# Reshaping a minibinder against KdsC

KdsC is the 3-deoxy-D-manno-octulosonate 8-phosphate phosphatase of Gammaproteobacteria, an enzyme that helps make a sugar for lipopolysaccharide. The site addressed here comprises an exposed β-strand, neighbouring helices and a loop. An 85-residue minibinder pairs its third strand with that target strand.

Target sequence: MTHTPFEDIRLLILDVDGVLTDGTVGYTDSGEHILFFSIHDGCGIRALQKLGVTIAIISGQRSPAVTQRMKILGVEHVFLQVENKLPVFESLLKTLNISPEHTAYVGDDIPDIAVMQRVGLAIAVANATAPVKAIAHRQTQLSGGSGAVREVCDLLCSAISSLCKNK

Starting binder: MEEEKRELTAEELKELLKEYGVSDKFIEEILKKAEKLGAKLYSPNVEEYYDEDDPERPTVVIAVEFKEGNGHPRIMFIEGKRKKR

This is the structural model for those sequences.
Amino acid sequence: MTHTPFEDIRLLILDVDGVLTDGTVGYTDSGEHILFFSIHDGCGIRALQKLGVTIAIISGQRSPAVTQRMKILGVEHVFLQVENKLPVFESLLKTLNISPEHTAYVGDDIPDIAVMQRVGLAIAVANATAPVKAIAHRQTQLSGGSGAVREVCDLLCSAISSLCKNK
Amino acid sequence: MEEEKRELTAEELKELLKEYGVSDKFIEEILKKAEKLGAKLYSPNVEEYYDEDDPERPTVVIAVEFKEGNGHPRIMFIEGKRKKR
């Protein structure tokens, strides 16, 4: 299965649960919700943004914590409470004037499949379900919440930076 | 506006979270997790968000940098409701 070269990617779309997190949510006895995000993922996202790649989030997640995390990272395209990801994906590409061929998507579960089949670079995290891995172009070695997104960002950053170094 | 992030003792974080109106139970749960994991704690970022299911009580989101001892570094986001006066 061939995919778009890493250096040609202009948009990276991320799921949250199982991709930026390990798919678990903590609860206190008082009913507070606790989410953990990888600091390494954040550093990778910022580095990739500095190279001109747009980051977007499409998630069924309802959590304001995701909103705050993305605000801290300067991620402007955040779509939460999404039941069907494909229409949101299509609208996003129109807004950005970016083709699916220059889009990467990182997913972990069945709701991601429709978009992953449309993008030029579909990546399954190590913890992804078997159906998602079966249709992905690439798979991470690291799991969601444990550096999987950093791994993707490093691959993209390295490819783009190699073009600069080769002049 | 720049936030200066410095390492806090457990007592300092407790006092700051109380000032934001975070419940005592919530604070104790944060401190228990940090102690169990050997985590370092840093000054929090706190924001309020509209809750359409409870418009009179916004959701308070607290972001605390949380580095597990020898583990993968993480940032902890806690969502809750401000303690009523």

Nothing here has been measured: all structures and effects on binding are computational predictions. Each variant is made from, and compared with, the best design so far, called the parent.

## p.Phe26Ile

Predicted affinity is essentially unchanged by p.Phe26Ile, in the binder's second helix. Phenylalanine rests against target Thr28 and Glu32, whereas isoleucine only grazes Tyr27 and Ile34. The ring's contacts therefore seem dispensable here. The starting design remains the parent.

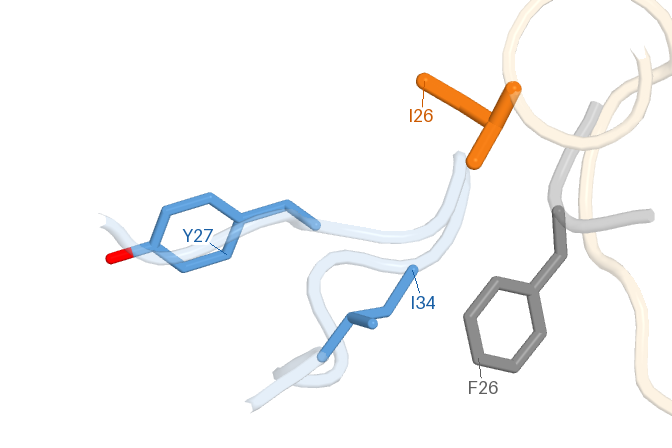
Overlay of p.Phe26Ile near target Tyr27 and Ile34, with the old side chain gray, the new one orange and target residues blue. Only one of the repeated predictions is pictured each time, with dashes for its possible hydrogen bonds; only those that persist from model to model count as bonds in the text.

## p.Gly80Lys

With p.Gly80Lys, in the third strand, predicted affinity increases greatly. Glycine hardly reaches target Glu32, but lysine lies along it, forms a salt bridge with it and hydrogen-bonds to the backbone of target Ser30. Binder Val22, Ser23 and Ile78 also engage Glu32, although some packing on target Ile34 and Ser63 is lost. Complementing the negative charge probably helps, as may replacing a flexible glycine within a strand. This variant becomes the parent.

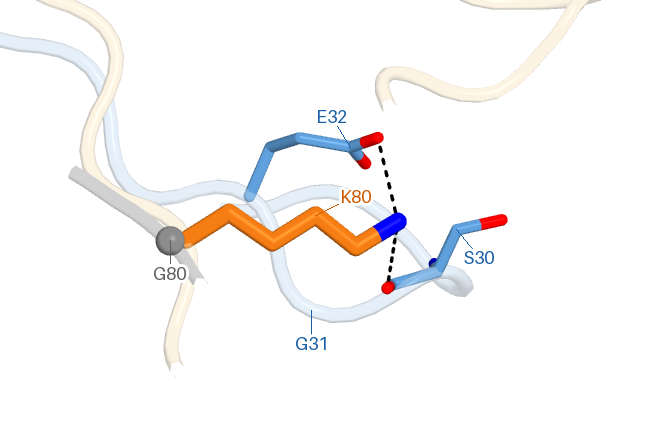
The p.Gly80Lys mutation beside target Ser30, Gly31 and Glu32.

## p.Met76Tyr

Predicted affinity decreases sharply with p.Met76Tyr, also in the third strand. Methionine spans target Ile34 and Phe36, while tyrosine keeps only Phe36. A flexible, nonpolar chain apparently fits this patch better, and a new salt bridge from binder Lys25 to target Asp29 does not compensate.

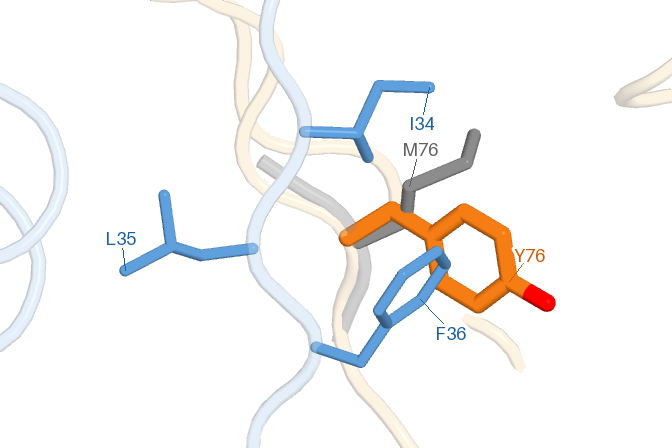
The p.Met76Tyr mutation with target Ile34, Leu35 and Phe36.

## p.Phe26Trp

Enlarging the helix residue through p.Phe26Trp brings a large decrease in predicted affinity. The parent's phenylalanine touches target Thr28, Glu32 and Ile34; tryptophan retains only Thr28. Binder Val22 and Ile78 also lose Glu32, suggesting that the bigger ring disturbs the surrounding packing.

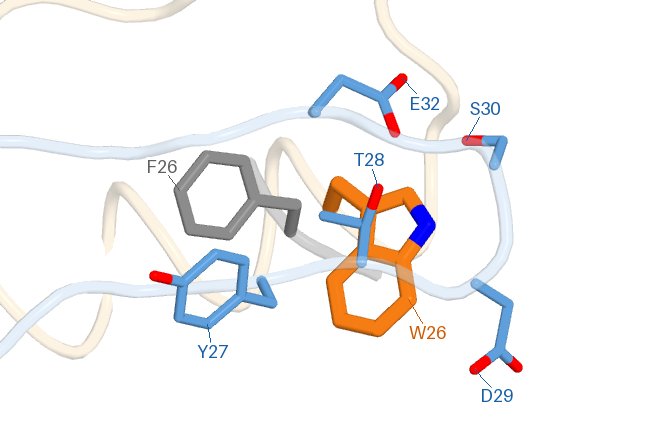
Overlay of p.Phe26Trp near target Tyr27, Thr28 and Glu32.

## p.Glu79Phe

For p.Glu79Phe, in the third strand, predicted affinity decreases steeply. Glutamate hydrogen-bonds to target Ser63 and the backbone of Ala65. Phenylalanine preserves the backbone pairing with target His33 and meets Pro64, but cannot make those side-chain bonds. The binder shifts, and its Glu47 and Tyr49 lose contacts with the target helix.

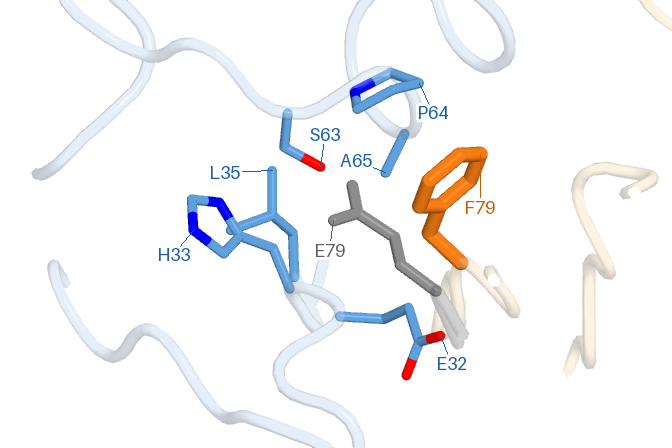
The p.Glu79Phe mutation among target His33, Ser63, Pro64 and Ala65.

## p.Glu79Arg

Reversing the charge with p.Glu79Arg decreases predicted affinity greatly. The binder cannot be placed reliably on the target, so there are no new contacts to interpret. Losing glutamate's hydrogen bonds is only a possible contributor.

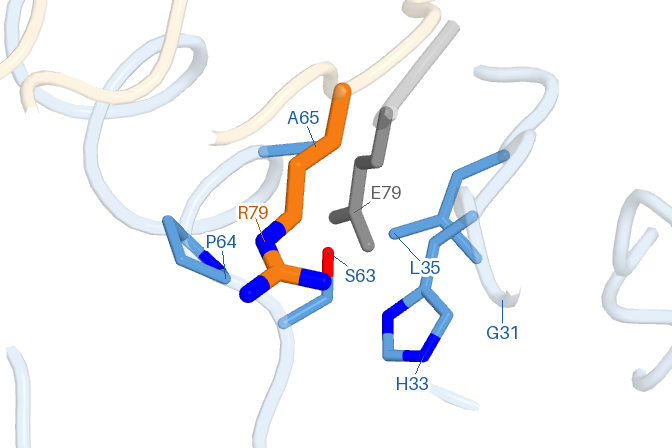
The p.Glu79Arg mutation near target His33, Ser63 and Ala65.

## p.Val61Trp

A large decrease in predicted affinity follows p.Val61Trp, in the second strand. Both side chains touch target Pro64, Ala65 and Gln68, so the extra bulk finds no new partner. Meanwhile, binder Glu47 loses target Gln68 and Lys71, and binder Phe26 loses Glu32. Tryptophan may be wedging the surfaces apart.

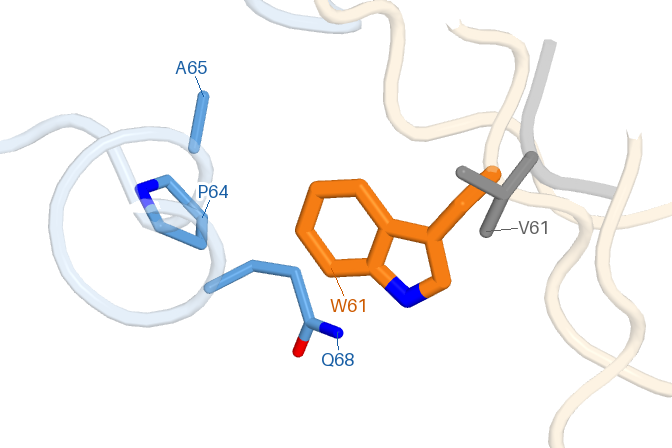
Overlay of p.Val61Trp against target Pro64, Ala65 and Gln68.

## p.Ile62Tyr

At the next position, p.Ile62Tyr strongly decreases predicted affinity. Isoleucine merely brushes target Gln68, and tyrosine has no consistent partner. The contacts do not explain the result; an effect on the binder's own fold is possible.

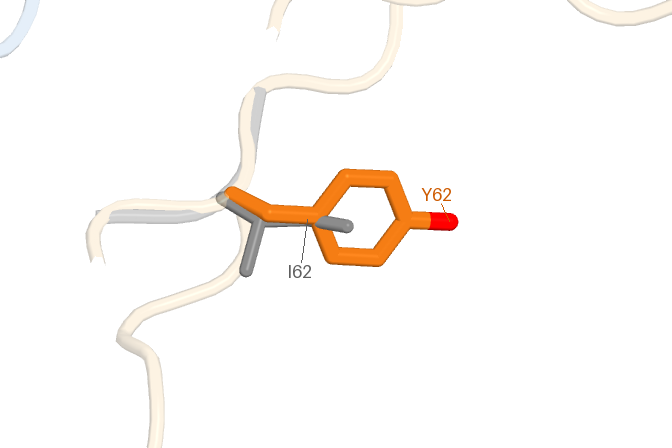
The p.Ile62Tyr mutation, with no target residue near enough to draw.

## p.Phe77Arg

Predicted affinity decreases markedly with p.Phe77Arg, in the third strand. Phenylalanine nestles among target Phe37, Ala65, Gln68, Arg69 and Ile72. Arginine keeps the backbone bond to target Leu35 and hydrogen-bonds to Gln68, but loses Ile72 and brings its positive charge close to Arg69. Repulsion and the cost of burying a charge probably outweigh the added bond.

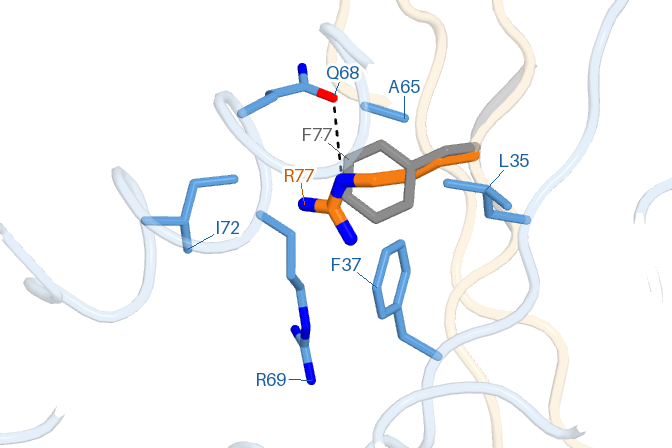
The p.Phe77Arg mutation among target Phe37, Gln68, Arg69 and Ile72.

## p.Lys33Met

In the second helix, p.Lys33Met increases predicted affinity. Lysine makes only glancing contact with target Phe36, whereas methionine settles against the ring. An uncharged chain of similar length likely makes a better cover for this aromatic surface. The mutation joins p.Gly80Lys in the parent.

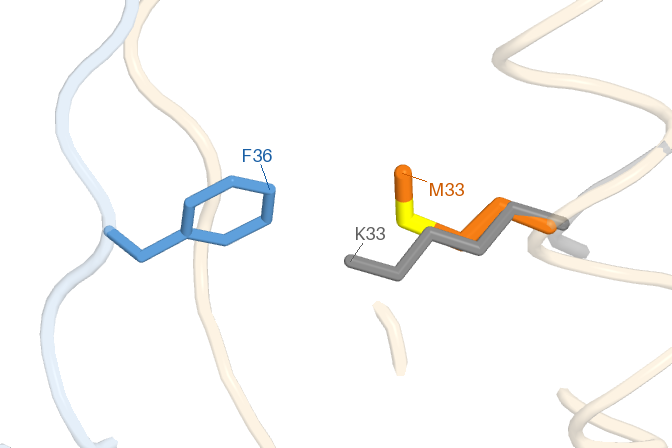
The p.Lys33Met mutation beside target Phe36.

## p.Phe26Met/p.Tyr49Gln

Together, p.Phe26Met/p.Tyr49Gln leave predicted affinity about level. Methionine keeps target Glu32 and Ile34 but drops Thr28. In the first strand, glutamine gives up tyrosine's contact with target Gln68 and adds a hydrogen bond to the Pro64 backbone. The mutations may each be neutral or may cancel out; neither is kept.

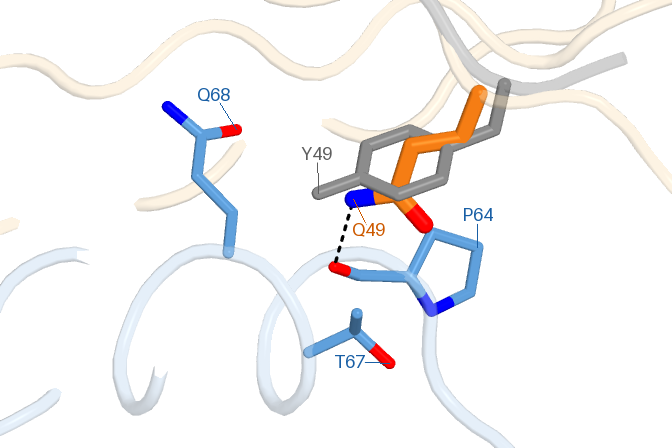
The p.Tyr49Gln mutation with target Pro64, Thr67 and Gln68.

## p.Tyr49Phe/p.Glu79Val

Predicted affinity decreases with p.Tyr49Phe/p.Glu79Val. Without its hydroxyl, binder residue 49 no longer reaches target Thr67. Valine lies against target His33, Pro64 and Ala65, but lacks glutamate's hydrogen bonds to Ser63 and Ala65. Both mutations remove polar groups, and either could be responsible.

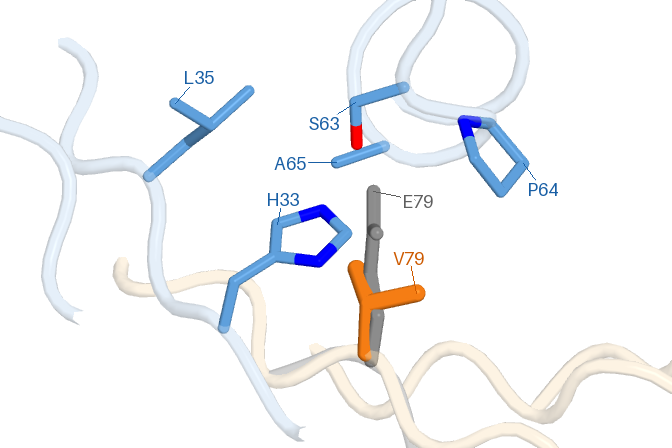
The p.Glu79Val mutation near target His33, Ser63, Pro64 and Ala65.

## p.Arg74Lys

The third-strand mutation p.Arg74Lys makes little difference to predicted affinity and is not retained. Lysine preserves arginine's contact with target Phe36 and its hydrogen bond to the Gly145 backbone. It loses target Phe37 and Ser146, so those contacts appear to add little.

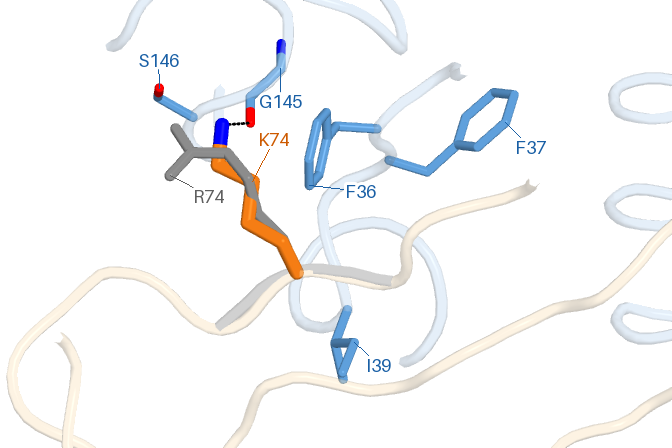
The p.Arg74Lys mutation with target Phe36, Phe37, Gly145 and Ser146.

## p.Glu79Arg in the Met33 parent

In the current parent, p.Glu79Arg leaves predicted affinity roughly unchanged and is not adopted. Arginine exchanges glutamate's bonds to target Ser63 and Ala65 for a hydrogen bond to His33 and packing against His33 and Pro64. Binder Tyr49 loses target Thr67 and Gln68.

Another polar side chain can apparently substitute here. The contacts do not explain why the same mutation fared so differently before p.Lys33Met, so both results deserve caution.

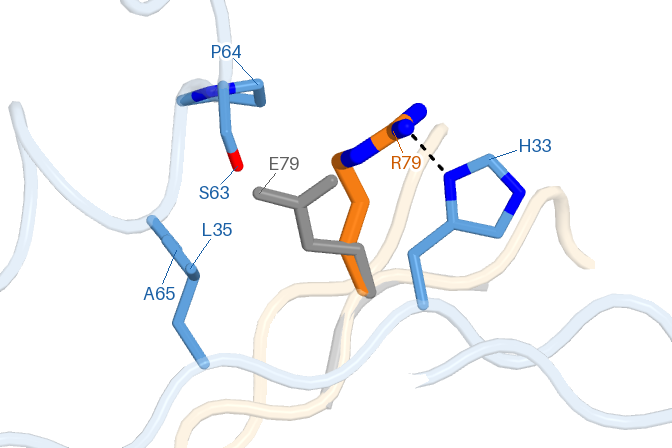
The p.Glu79Arg mutation beside target His33, Ser63 and Pro64.

## p.Phe26His/p.Glu79Leu

Combining p.Phe26His/p.Glu79Leu decreases predicted affinity severely. The binder docks differently: histidine meets target Tyr27 instead of Thr28, Glu32 and Ile34, while leucine meets Asp29. Position 79 loses both its side-chain hydrogen bonds and its backbone pairing with target His33. The rearrangement cannot be assigned to either mutation alone.

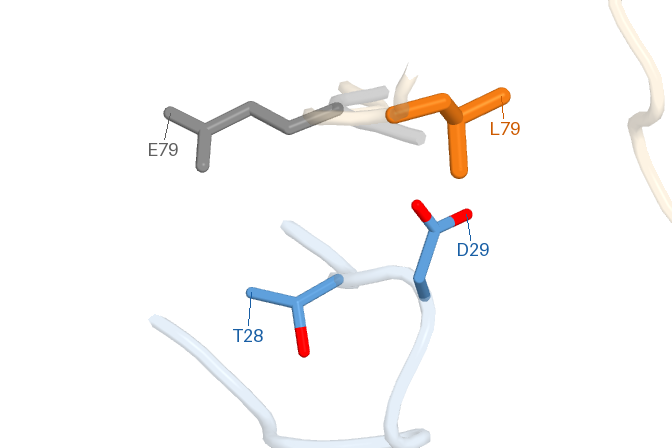
Overlay of p.Glu79Leu near target Thr28 and Asp29.

## p.Gly21Leu

Predicted affinity holds steady with the loop mutation p.Gly21Leu. Like glycine, leucine only skims target Glu32, so the added side chain seems to find nothing useful to cover. The parent keeps glycine.

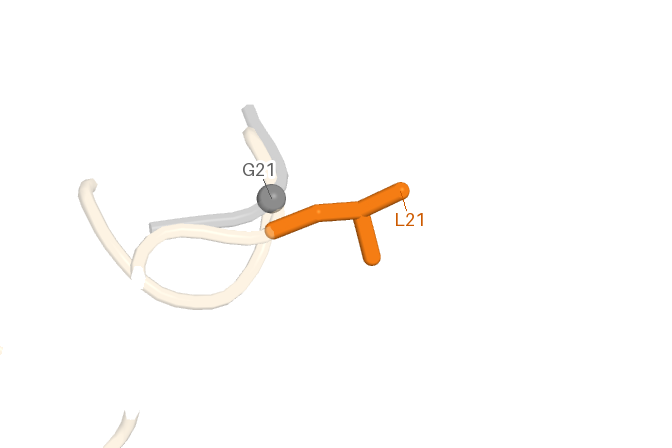
The p.Gly21Leu mutation, with no target residue close enough to show.

## p.Phe26Leu/p.Asn45Gln

With p.Phe26Leu/p.Asn45Gln, predicted affinity increases. Leucine holds target Glu32 and Ile34 while releasing Thr28, and glutamine, in the first strand, touches target Ile72 less than asparagine does. Binder Phe66 gains contact with target Phe36, but other interactions disappear, including the salt bridge from binder Glu47 to target Lys71. These contacts do not clearly explain the gain, and neither mutation is tested alone. Both are carried forward.

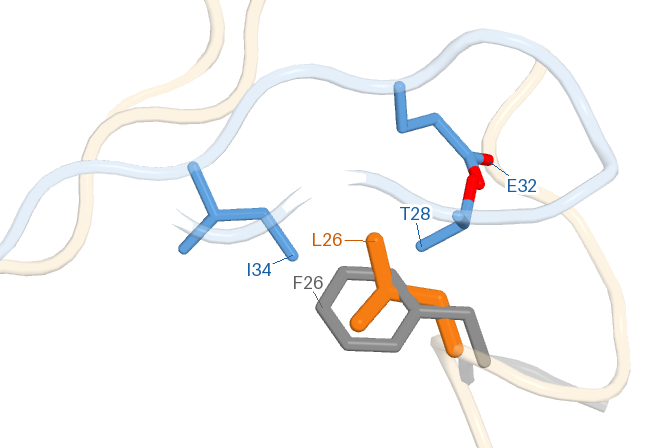
The p.Phe26Leu mutation with target Thr28, Glu32 and Ile34.

## p.Ile75Val

Shortening a third-strand side chain with p.Ile75Val has no appreciable effect on predicted affinity. Valine preserves the backbone bond to target Phe37 and the packing against Phe37 and Ile39. Binder Phe66 loses target Phe36, which suggests that this contact is not decisive. Isoleucine stays.

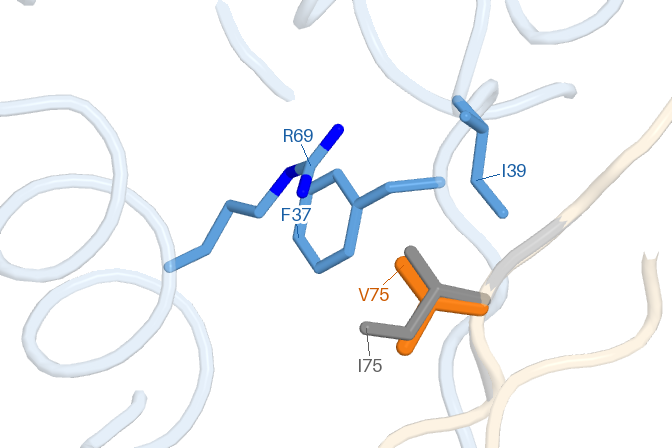
The p.Ile75Val mutation near target Phe37, Ile39 and Arg69.

## The resulting design: p.Phe26Leu/p.Lys33Met/p.Asn45Gln/p.Gly80Lys

The best design overall has a much higher predicted affinity than the starting binder, and its interface is modelled with confidence.

Final binder: MEEEKRELTAEELKELLKEYGVSDKLIEEILKMAEKLGAKLYSPQVEEYYDEDDPERPTVVIAVEFKEGNGHPRIMFIEKKRKKR

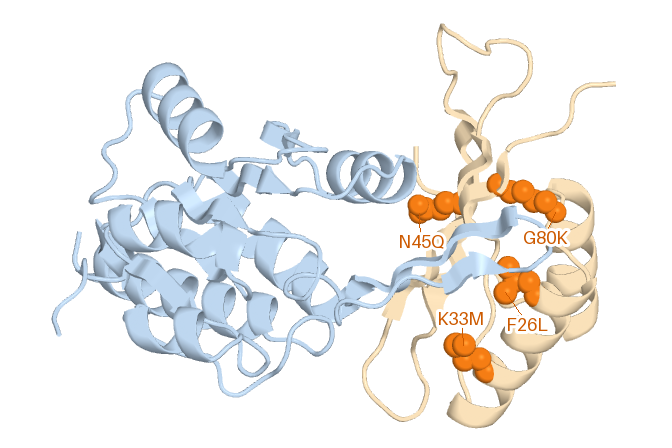
The final complex, with the target pale blue, the binder pale orange and side chains that differ from the start as orange spheres.

## What KdsC wants from a binder

The predictions favor a binder whose residues 73, 75, 77 and 79 pair through their backbones with target Ile39, Phe37, Leu35 and His33. Around this pairing they favor nonpolar side chains: phenylalanine at 77 between the target's strand and helix, methionines at 33 and 76 against target Phe36, and isoleucine or valine at 75.

Toward the strand's end, the preference turns polar. Lysine at 80 complements target Glu32, and glutamate at 79 is the most dependable choice beside target Ser63 and Ala65, with arginine matching it in only one parent. Position 74 accepts arginine or lysine. Position 26 accommodates medium-sized hydrophobic residues, with leucine favored in combination with Gln45.

The predictions argue against tryptophan at 26 or 61, tyrosine at 62 or 76, and a positive charge at 77 beside target Arg69. Every variant with a hydrophobic residue at 79 also loses predicted affinity, although only phenylalanine is tested alone.